Engineer: The target is a bacterial DUF4258 domain-containing protein. Its site is a set of loops flanked by helices and strands, and the binder is an antibody Fv.

Target sequence: MSPLSESGRPQSPFLSTEYFREIRERADRVRITDRWILLALQRPVAESVQQDGRIKRWVYIPEERRYLRVILLADGITVHNAFFDRRFRP

Starting binder: VH: QVQLVQSGGEVKKPGASVKVSCKASGYIFTEGHLSWVRQAPGQGLEWMGWILTSDGKVKYAQKVQGRVSMTIDTHTSTANMELRSLRSDDTAVYYCAKIGSYAGGSDGGYGRDVWGQGTTVTVSS VL: DVVMTQSPLSLPVTLGQPASISCRSSQSDDDEFILVILSWFQQRPGQSPRRLIYKVSNRDSGVPDRFSGSGSGTDFTLKISRVEAEDVGVYYCMQFFLKIITFGGGTKVEIK

Co-folded model of the target and the binder:
């Protein structure tokens, strides 16, 4: 669906920082799909704003029975981080 | 207060290039993206591209792909847009704009959009 | 490429009466999970644009409650319940889809 990037990874349908594009290749992060990140962008179950203006969003991932936390830059669009948050309680 | 202040208007001949600068203040420059939008006289808004201010990654509108370059200087909190091989139909007001597509809960993040004052570029023989 | 079509192009309105502006996208939002963000902008004469509505129906801070947005799929609407003199200007819908921003052609609102 998405065109490939110069690194051979399919292009994500969302903006992301270079930091995020690098860290998503970690063994503990590589299974987090663009689809799950999009779900957090579209229909988060919770949201909060950090002091630096970055935005935290959470979404439940049924396939993993876990909550995914997505960190956005202050623009509310650009993905900076994504990881499972076992401490989150809705 | 968040501001985007643009460079002054320019008159150019067809075939020349123009560079418009956009200086940001009042927020953390590297925490989002900036868009460039132009408006020809009596016409609507036309998106030209965005630049991710954290690392300089760009996306250009297809109509200007190959003629436009967008860059940032994080030391001066400045974005630049260069348009090459100018034509008369490039005559327009050029805006830089900080547009969040989601207001992010209205606090702390950039809830409101911010636009520069516009830079008039006139391309005439 | 996404095309955003607005109607009407010109909308003369009597003060105190409602106004309705339509925006149609060539990109449907009924595909798989695709990020689609629709916003409405106002440009008063001689001014830079400003956002009124984000995410289809959410008013930005400071926007009067006479403005409302609605819609889904390919069809979206901006309504002004009671037009005031300060509402004169051009209104644009904007869609963010697959990292591309597209504006509608604009609707000029003026007092008749």
């Amino acid at each position: 669906m998405s065109p490939l990037s110069e690194s051979g990874r399919p292009q994500s349908p969302f903006l992301s920082t270079e930091y995020f594009r690098e860290i998503r290749e970690r063994a503990d992060r590589v299974r987090i799909t663009d689809r799950w990140i999009l779900l957090a962008l579209q229909r988060p179950v919770a949201e909060s704003v950090q002091q630096d203006g970055r935005i935290k969003r959470w979404v439940y991932i049924p396939e993993e029975r876990r909550y995914l936390r997505v960190i956005l830059l202050a623009d509310g669009i650009t993905v900076h981080n994504a990881f499972f948050d076992r401490r989150f309680r809705p | 207060q968040v501001q985007l202040v643009q460079s002054g208007g320019e008159v150019k001949k067809p075939g020349a290039s123009v560079k418009v600068s956009c200086k940001a203040s009042g927020y953390i420059f590297t925490e989002g993206h900036l868009s460039w939008v132009r408006q020809a006289p009596g016409q609507g808004l036309e998106w030209m591209g965005w630049i991710l201010t954290s690392d300089g990654k760009v996306k250009y509108a297809q109509k200007v792909q190959g003629r436009v370059s967008m860059t940032i200087d994080t030391h001066t909190s400045t974005a630049n847009m260069e348009l090459r091989s100018l034509r008369s139909d490039d005559t327009a007001v050029y805006y830089c704009a900080k547009i969040g597509s989601y207001a992010g809960g209205s606090d702390g993040g950039y809830g409101r959009d911010v636009w520069g004052q516009g830079t008039t570029v006139t391309v005439s023989s | 490429d996404v095309v955003m079509t607005q109607s009407p192009l010109s909308l003369p309105v009597t003060l105190g009466q409602p106004a309705s502006i339509s925006c149609r996208s060539s990109q449907s939002d009924d595909d798989e999970f695709i990020l689609v963000i629709l916003s409405w902008f106002q440009q008063r004469p001689g001014q830079s644009p400003r956002r009124l509505i984000y995410k289809v129906s959410n008013r930005d801070s400071g926007v009067p409650d006479r403005f409302s947005g609605s819609g889904s799929g390919t069809d979206f609407t901006l309504k002004i319940s009671r037009v005031e003199a300060e509402d004169v200007g051009v209104y644009y819908c904007m869609q963010f889809f697959l990292k591309i921003i597209t504006f509608g052609g604009g609707t000029k609102v003026e007092i008749k």

Analyst: Every structure and binding outcome here is predicted, with no experimental measurement behind it. Numbering is sequential along each chain. Binder residues are marked VH or VL, and unmarked residues are the target's.

Engineer: VH D55 salt-bridges R21 and hydrogen-bonds to the E18 backbone, while VL F33 rests against R35. Does VH D55→T/VL F33→L leave binding better or worse?

Analyst: Far worse, by prediction. No reliable pose emerges. Losing the salt bridge or the aromatic contact could be responsible.

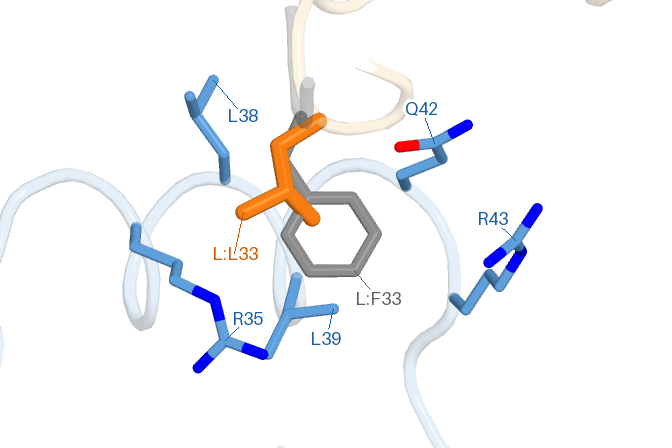
VL F33→L beside R35, L38 and L39, with the old side chain gray, the new one orange and target residues blue. Throughout, dashed lines are the polar contacts of just the one model drawn; the text goes by what most predictions agree on, which may be fewer bonds.

Engineer: Would you expect VH G32→D/VH D55→F/VH G100→Y/VL L35→I to destabilise the complex? Both glycines graze D75, VH D55 pairs with R21, and VL L35 contacts L41 and Q42.

Analyst: Yes, likely severely, and the binder's placement becomes uncertain. Side chains replacing those glycines may crowd D75, and an aspartate could repel it.

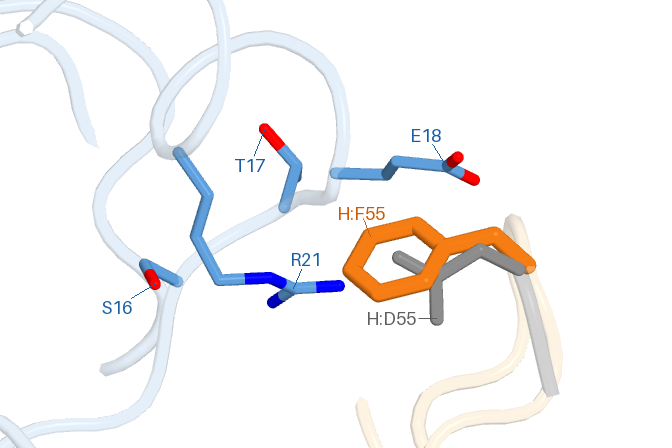
VH D55→F, overlaid on the earlier pose, near E18 and R21.

Engineer: VH L52 touches T78, VL F33 meets R35, VL K99 lies along S12 to L15, and VL E32 has no steady partner. What does VH L52→F/VL E32→D/VL F33→L/VL K99→R do to binding?

Analyst: Predicted binding becomes much weaker. Each change keeps its chemical class, so shape may matter, but there is no dependable pose to inspect.

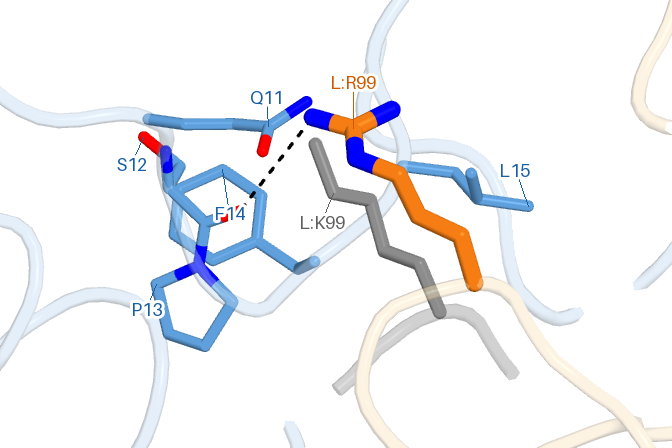
VL K99→R beside the loop from Q11 to L15.

Engineer: Is VH E31→V/VL E32→I better or worse? Only the VH glutamate has steady contacts, a salt bridge to R54 and backbone bonds to A74 and D75.

Analyst: Worse, as modelled. The valine retains A74 but loses R54 and D75, which probably outweighs a new bond from the VL I32 backbone to Q42.

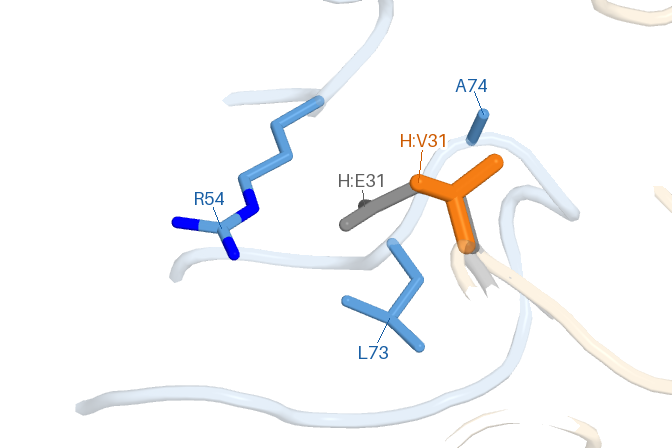
VH E31→V near R54, L73 and A74.

Engineer: VH W50 leans on L15, and the VL I34 backbone bonds to Q42. Would VH W50→F/VL I34→M destabilise the complex?

Analyst: Yes, it likely would. The phenylalanine still reaches L15, while the methionine trades Q42 for L39. The binder shifts, and new contacts elsewhere apparently fail to compensate for VH L52 leaving T78 and VL L35 leaving L41.

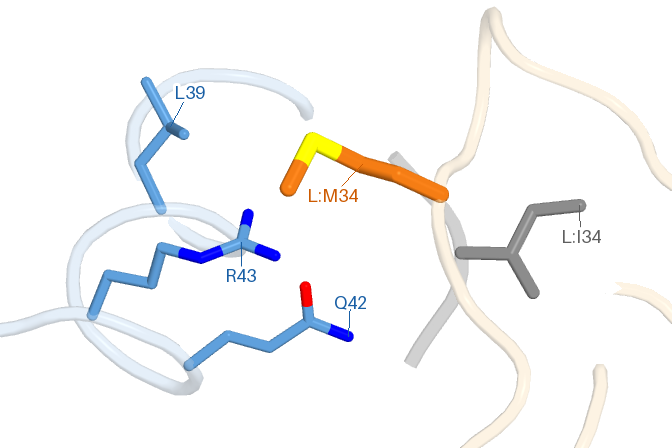
VL I34→M near L39, Q42 and R43.

Engineer: What follows from VH S54→A/VH G100→P/VL F33→L/VL F96→A? The serine brushes T17 and the glycine brushes D75 and I77. VL F33 meets R35, and VL F96 covers L15 and I77.

Analyst: Binding is expected to weaken sharply, with no settled pose. Removing the ring over L15 and I77 may leave a cavity, and proline may distort CDR-H3.

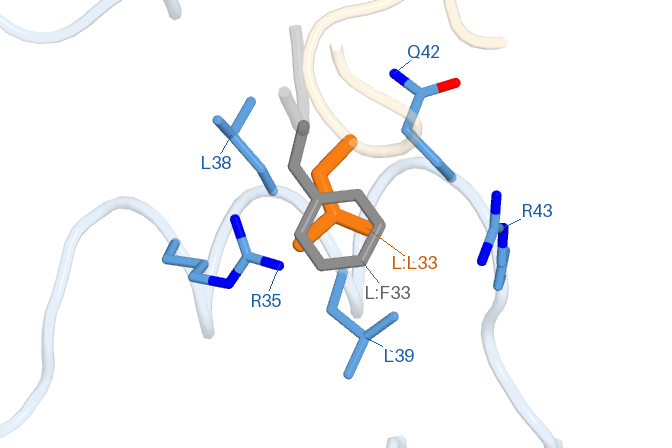
VL F33→L near R35, L38 and Q42.

Engineer: Tell me whether VH T30→S/VH G32→S/VH W50→F/VH G104→I binds better or worse. The tryptophan contacts L15, the first two residues skim L73, and the last skims E47.

Analyst: Far worse in the prediction, which yields no trustworthy arrangement. The glycines may supply needed room or flexibility, though no change is isolated.

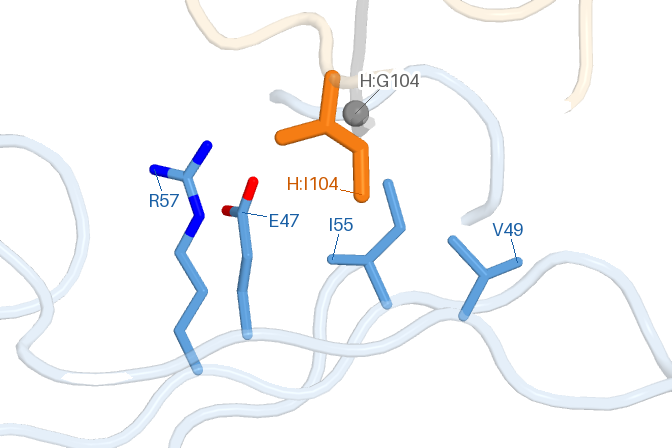
VH G104→I near E47, V49 and I55.

Engineer: Would VH D55→N/VL F33→Y, altering the partners of R21 and R35, destabilise the complex?

Analyst: Yes, a large loss is expected, and no clear pose remains. Asparagine lacks the charge for the salt bridge, although tyrosine's added hydroxyl could also interfere.

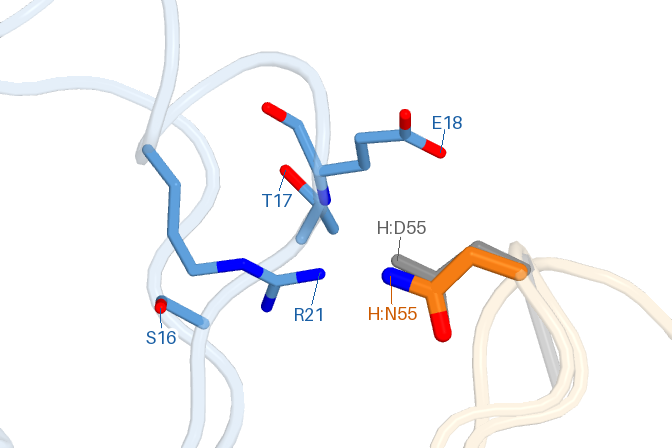
VH D55→N, overlaid on the earlier pose, beside E18 and R21.

Engineer: What consequence does VH G32→A/VH Y110→T/VL L35→D/VL F96→V have? In order, the old residues lie by L73 and D75, on A74, on L41 and Q42, and on L15 and I77.

Analyst: Computed binding becomes much weaker, without a credible pose. Shrinking two aromatics and replacing a leucine with an acid plausibly sacrifices hydrophobic packing.

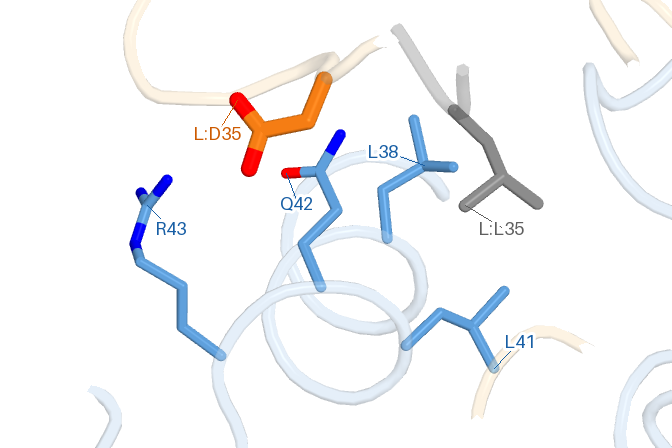
VL L35→D, overlaid on the earlier pose, near L41 and Q42.

Engineer: VL L98 touches P13, while VL K99 bonds to the S12 backbone and lines P13 to L15. Is VL L98→G/VL K99→E better or worse than the start?

Analyst: Far better, by prediction, and this variant becomes the current lead. The glycine only skims the loop, and the glutamate contacts S12 and L15. VL F33 leaves R35, but VL I34 gains Q11 and P13, and VL L35 forms a backbone bond with P13. Trimming CDR-L3 may let this target loop settle against CDR-L1.

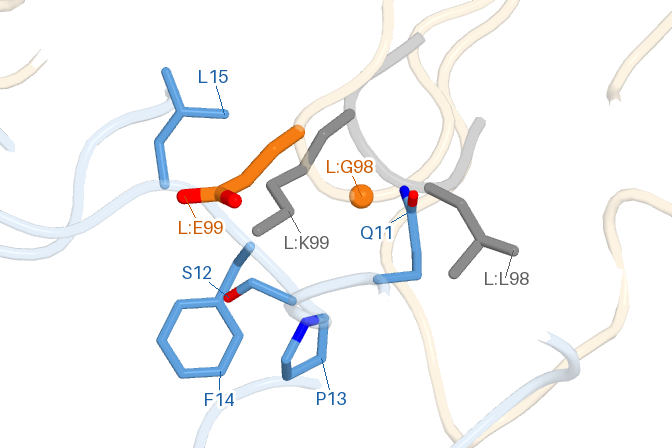
VL L98→G/VL K99→E along Q11 to L15.

Engineer: Would VH I99→L/VH G111→A destabilise that complex? The isoleucine just reaches I77, and the glycine has no steady contact.

Analyst: No, it is likely stabilised, so both changes carry forward. Neither new residue steadily touches the target. However, VH Y102 moves from E47 to I77, which also gains VL L35 and loses VH H33, and VH A103 meets I55. That suggests an indirect reshaping of CDR-H3.

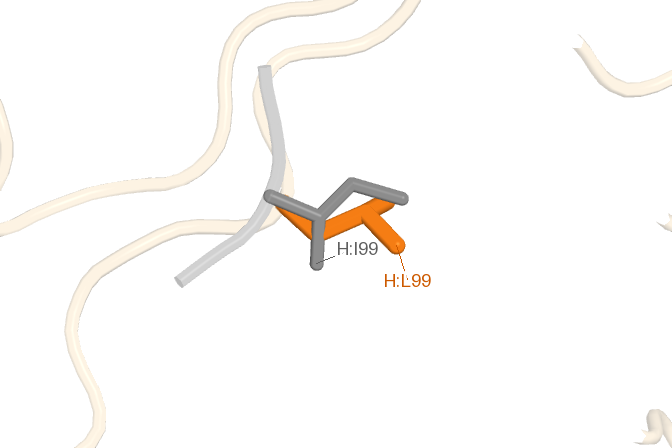
VH I99→L, with no target residue close enough to draw.

Engineer: VH D55 now contacts E18 and bonds to its backbone, and VL I100 grazes Q11. What does VH D55→N/VL I100→K do?

Analyst: Predicted binding falls far below the current lead's. The lysine settles against Q11, but the asparagine scarcely reaches E18, and two backbone bonds to D75 disappear. Aspartate may help anchor VH, though the lysine could share the blame.

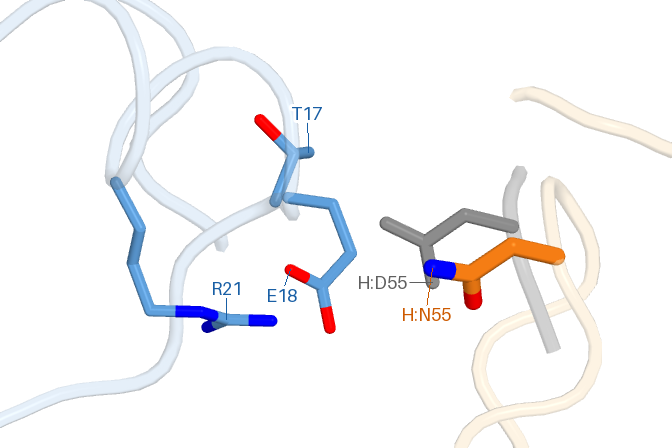
VH D55→N near T17, E18 and R21.

Engineer: Is VH D55→I/VH G105→L/VH Y110→G/VL D31→G better or worse? VH D55 holds E18, and the tyrosine covers A74 and D75. The glycine brushes E47 and V49, and VL D31 brushes Q42.

Analyst: Far worse, as computed. The leucine gains P44, A46 and E47, and the VL G31 backbone bonds to Q42. Losing the E18 hydrogen bond and the tyrosine's packing probably costs more.

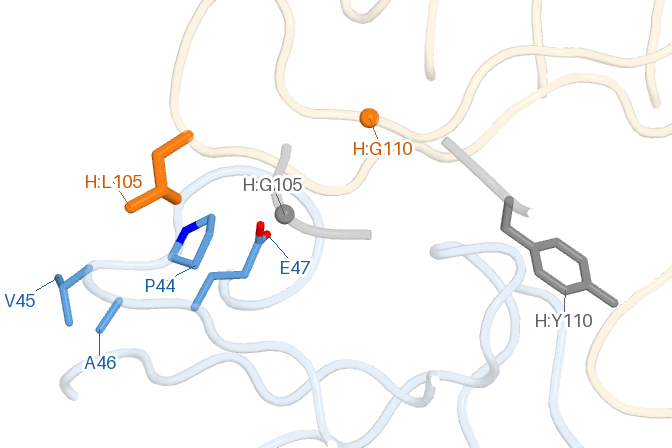
VH G105→L/VH Y110→G near P44 to E47, with the old binder overlaid on the new pose.

Engineer: Would VH E31→D/VH K57→R/VH S101→I/VH G104→K destabilise the complex? The glutamate engages R54, A74 and D75, and the lysine sits against R21. The serine skims I55 and A74 to G76, and the glycine skims E47.

Analyst: No, it is likely stabilised, making this the current lead. VH D31 loses R54 but keeps both backbone bonds. VH R57, though still near the positive R21, salt-bridges E18 and bonds to the S16 backbone. VH I101 takes over a backbone bond to D75 from VH Y102, while VH K104 finds no steady partner. The arginine's new bonds may contribute, but the four changes come together.

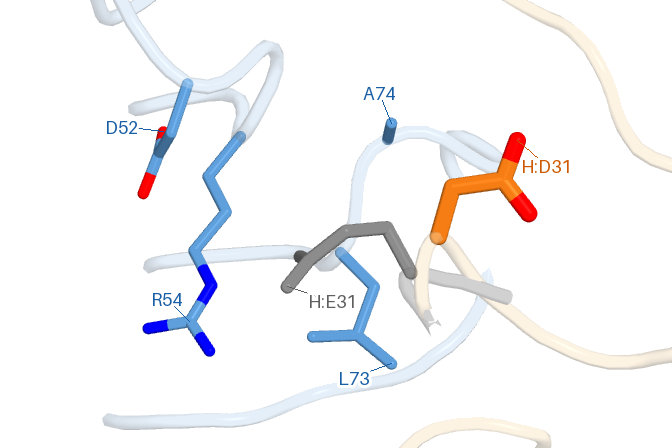
VH E31→D near D52, R54 and A74.

Engineer: VH L52 now contacts T17 and T78, and VL E99 touches S12. How does VH L52→A/VL E99→N affect binding?

Analyst: It is predicted to become much weaker, with no convincing pose. Alanine is probably too short to span both threonines, and losing the glutamate may add to the damage.

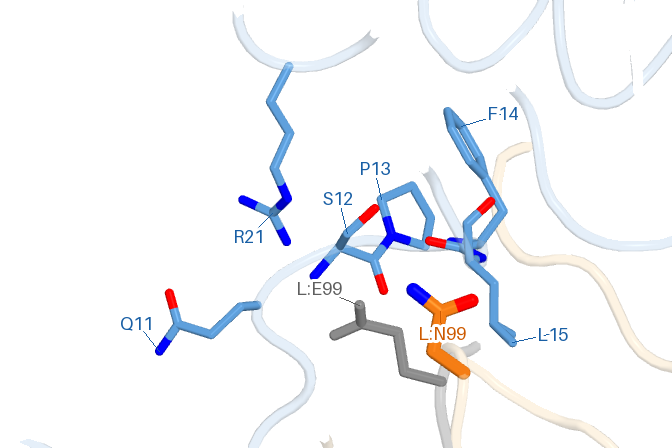
VL E99→N, overlaid on the earlier pose, near Q11 to L15 and R21.

Engineer: Is VH I101→R/VL E99→V better or worse? The old residues supply a backbone bond to D75 and contact with S12, respectively.

Analyst: Worse, as modelled. The arginine keeps that bond, and the valine contacts F14 and L15 instead of S12. VL L35 loses F14 and VL I37 loses I77, so disturbed neighbouring packing may be the cause.

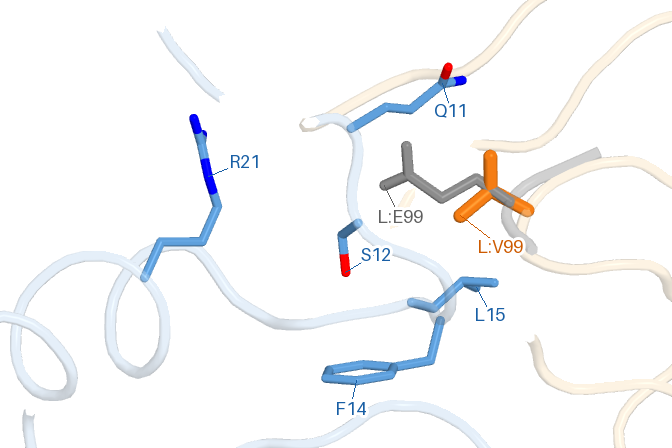
VL E99→V near S12, F14 and L15.

Engineer: Would VL E32→P/VL E99→K destabilise the complex? The first glutamate grazes R35 and L38, and the second meets S12.

Analyst: Yes, that is likely. The lysine recovers its original contacts, but VL I34 and VL L35 lose their hold on P13. This hints that lysine competes with CDR-L1 for the loop, although the proline could itself disturb CDR-L1.

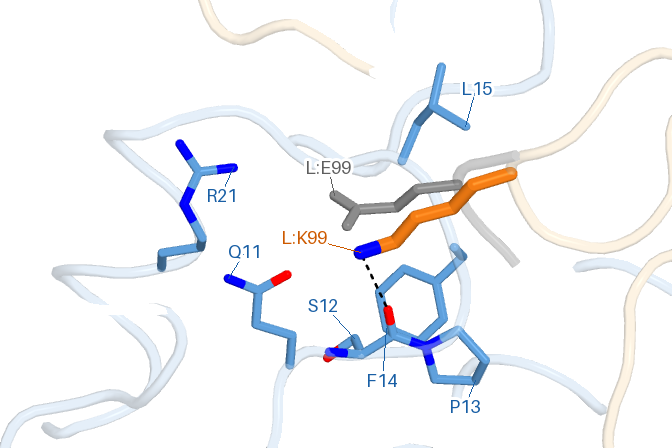
VL E99→K near S12, P13, F14 and L15.

Engineer: Which design comes out best overall?

Analyst: The one carrying VH E31→D/VH K57→R/VH I99→L/VH S101→I/VH G104→K/VH G111→A/VL L98→G/VL K99→E. It is predicted to bind far better than the start, with a confidently modelled interface.

Its sequence: VH: QVQLVQSGGEVKKPGASVKVSCKASGYIFTDGHLSWVRQAPGQGLEWMGWILTSDGRVKYAQKVQGRVSMTIDTHTSTANMELRSLRSDDTAVYYCAKLGIYAKGSDGGYARDVWGQGTTVTVSS VL: DVVMTQSPLSLPVTLGQPASISCRSSQSDDDEFILVILSWFQQRPGQSPRRLIYKVSNRDSGVPDRFSGSGSGTDFTLKISRVEAEDVGVYYCMQFFGEIITFGGGTKVEIK

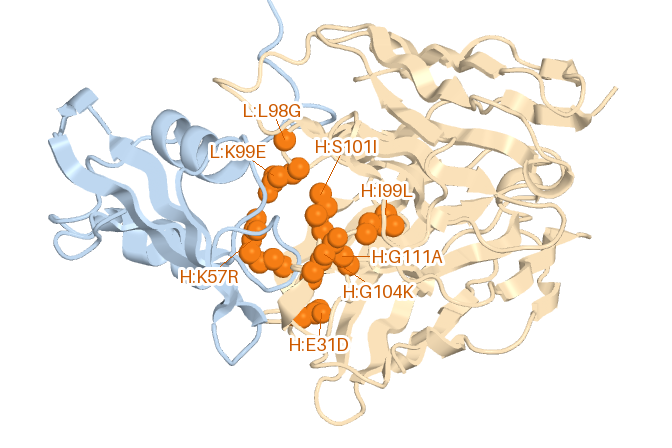
The final complex, with the target pale blue, the binder pale orange and side chains that differ from the start as orange spheres.

Engineer: What does this target want from a binder?

Analyst: The predictions favor aromatic and hydrophobic cover over L15 and I77, supplied by VH H33, VH W50, VL I37 and VL F96, with VH L52 spanning T17 and T78. Hydrogen bonds surround that patch: VH H33 and the backbones of VH D31 and VH I101 hold D75, while VH D55 and VH R57 engage S16 to E18. They also favor VL G98 with VL E99, a pairing that accompanies CDR-L1's grip on P13, and VH L99 with VH A111, which seem to act through loop shape.

They argue against replacing VH D55 or VL E99, shrinking the hydrophobic contacts, or crowding VH G32 and VH G100 beside D75. Every variant combines changes, so those cautions are inferences for any single position.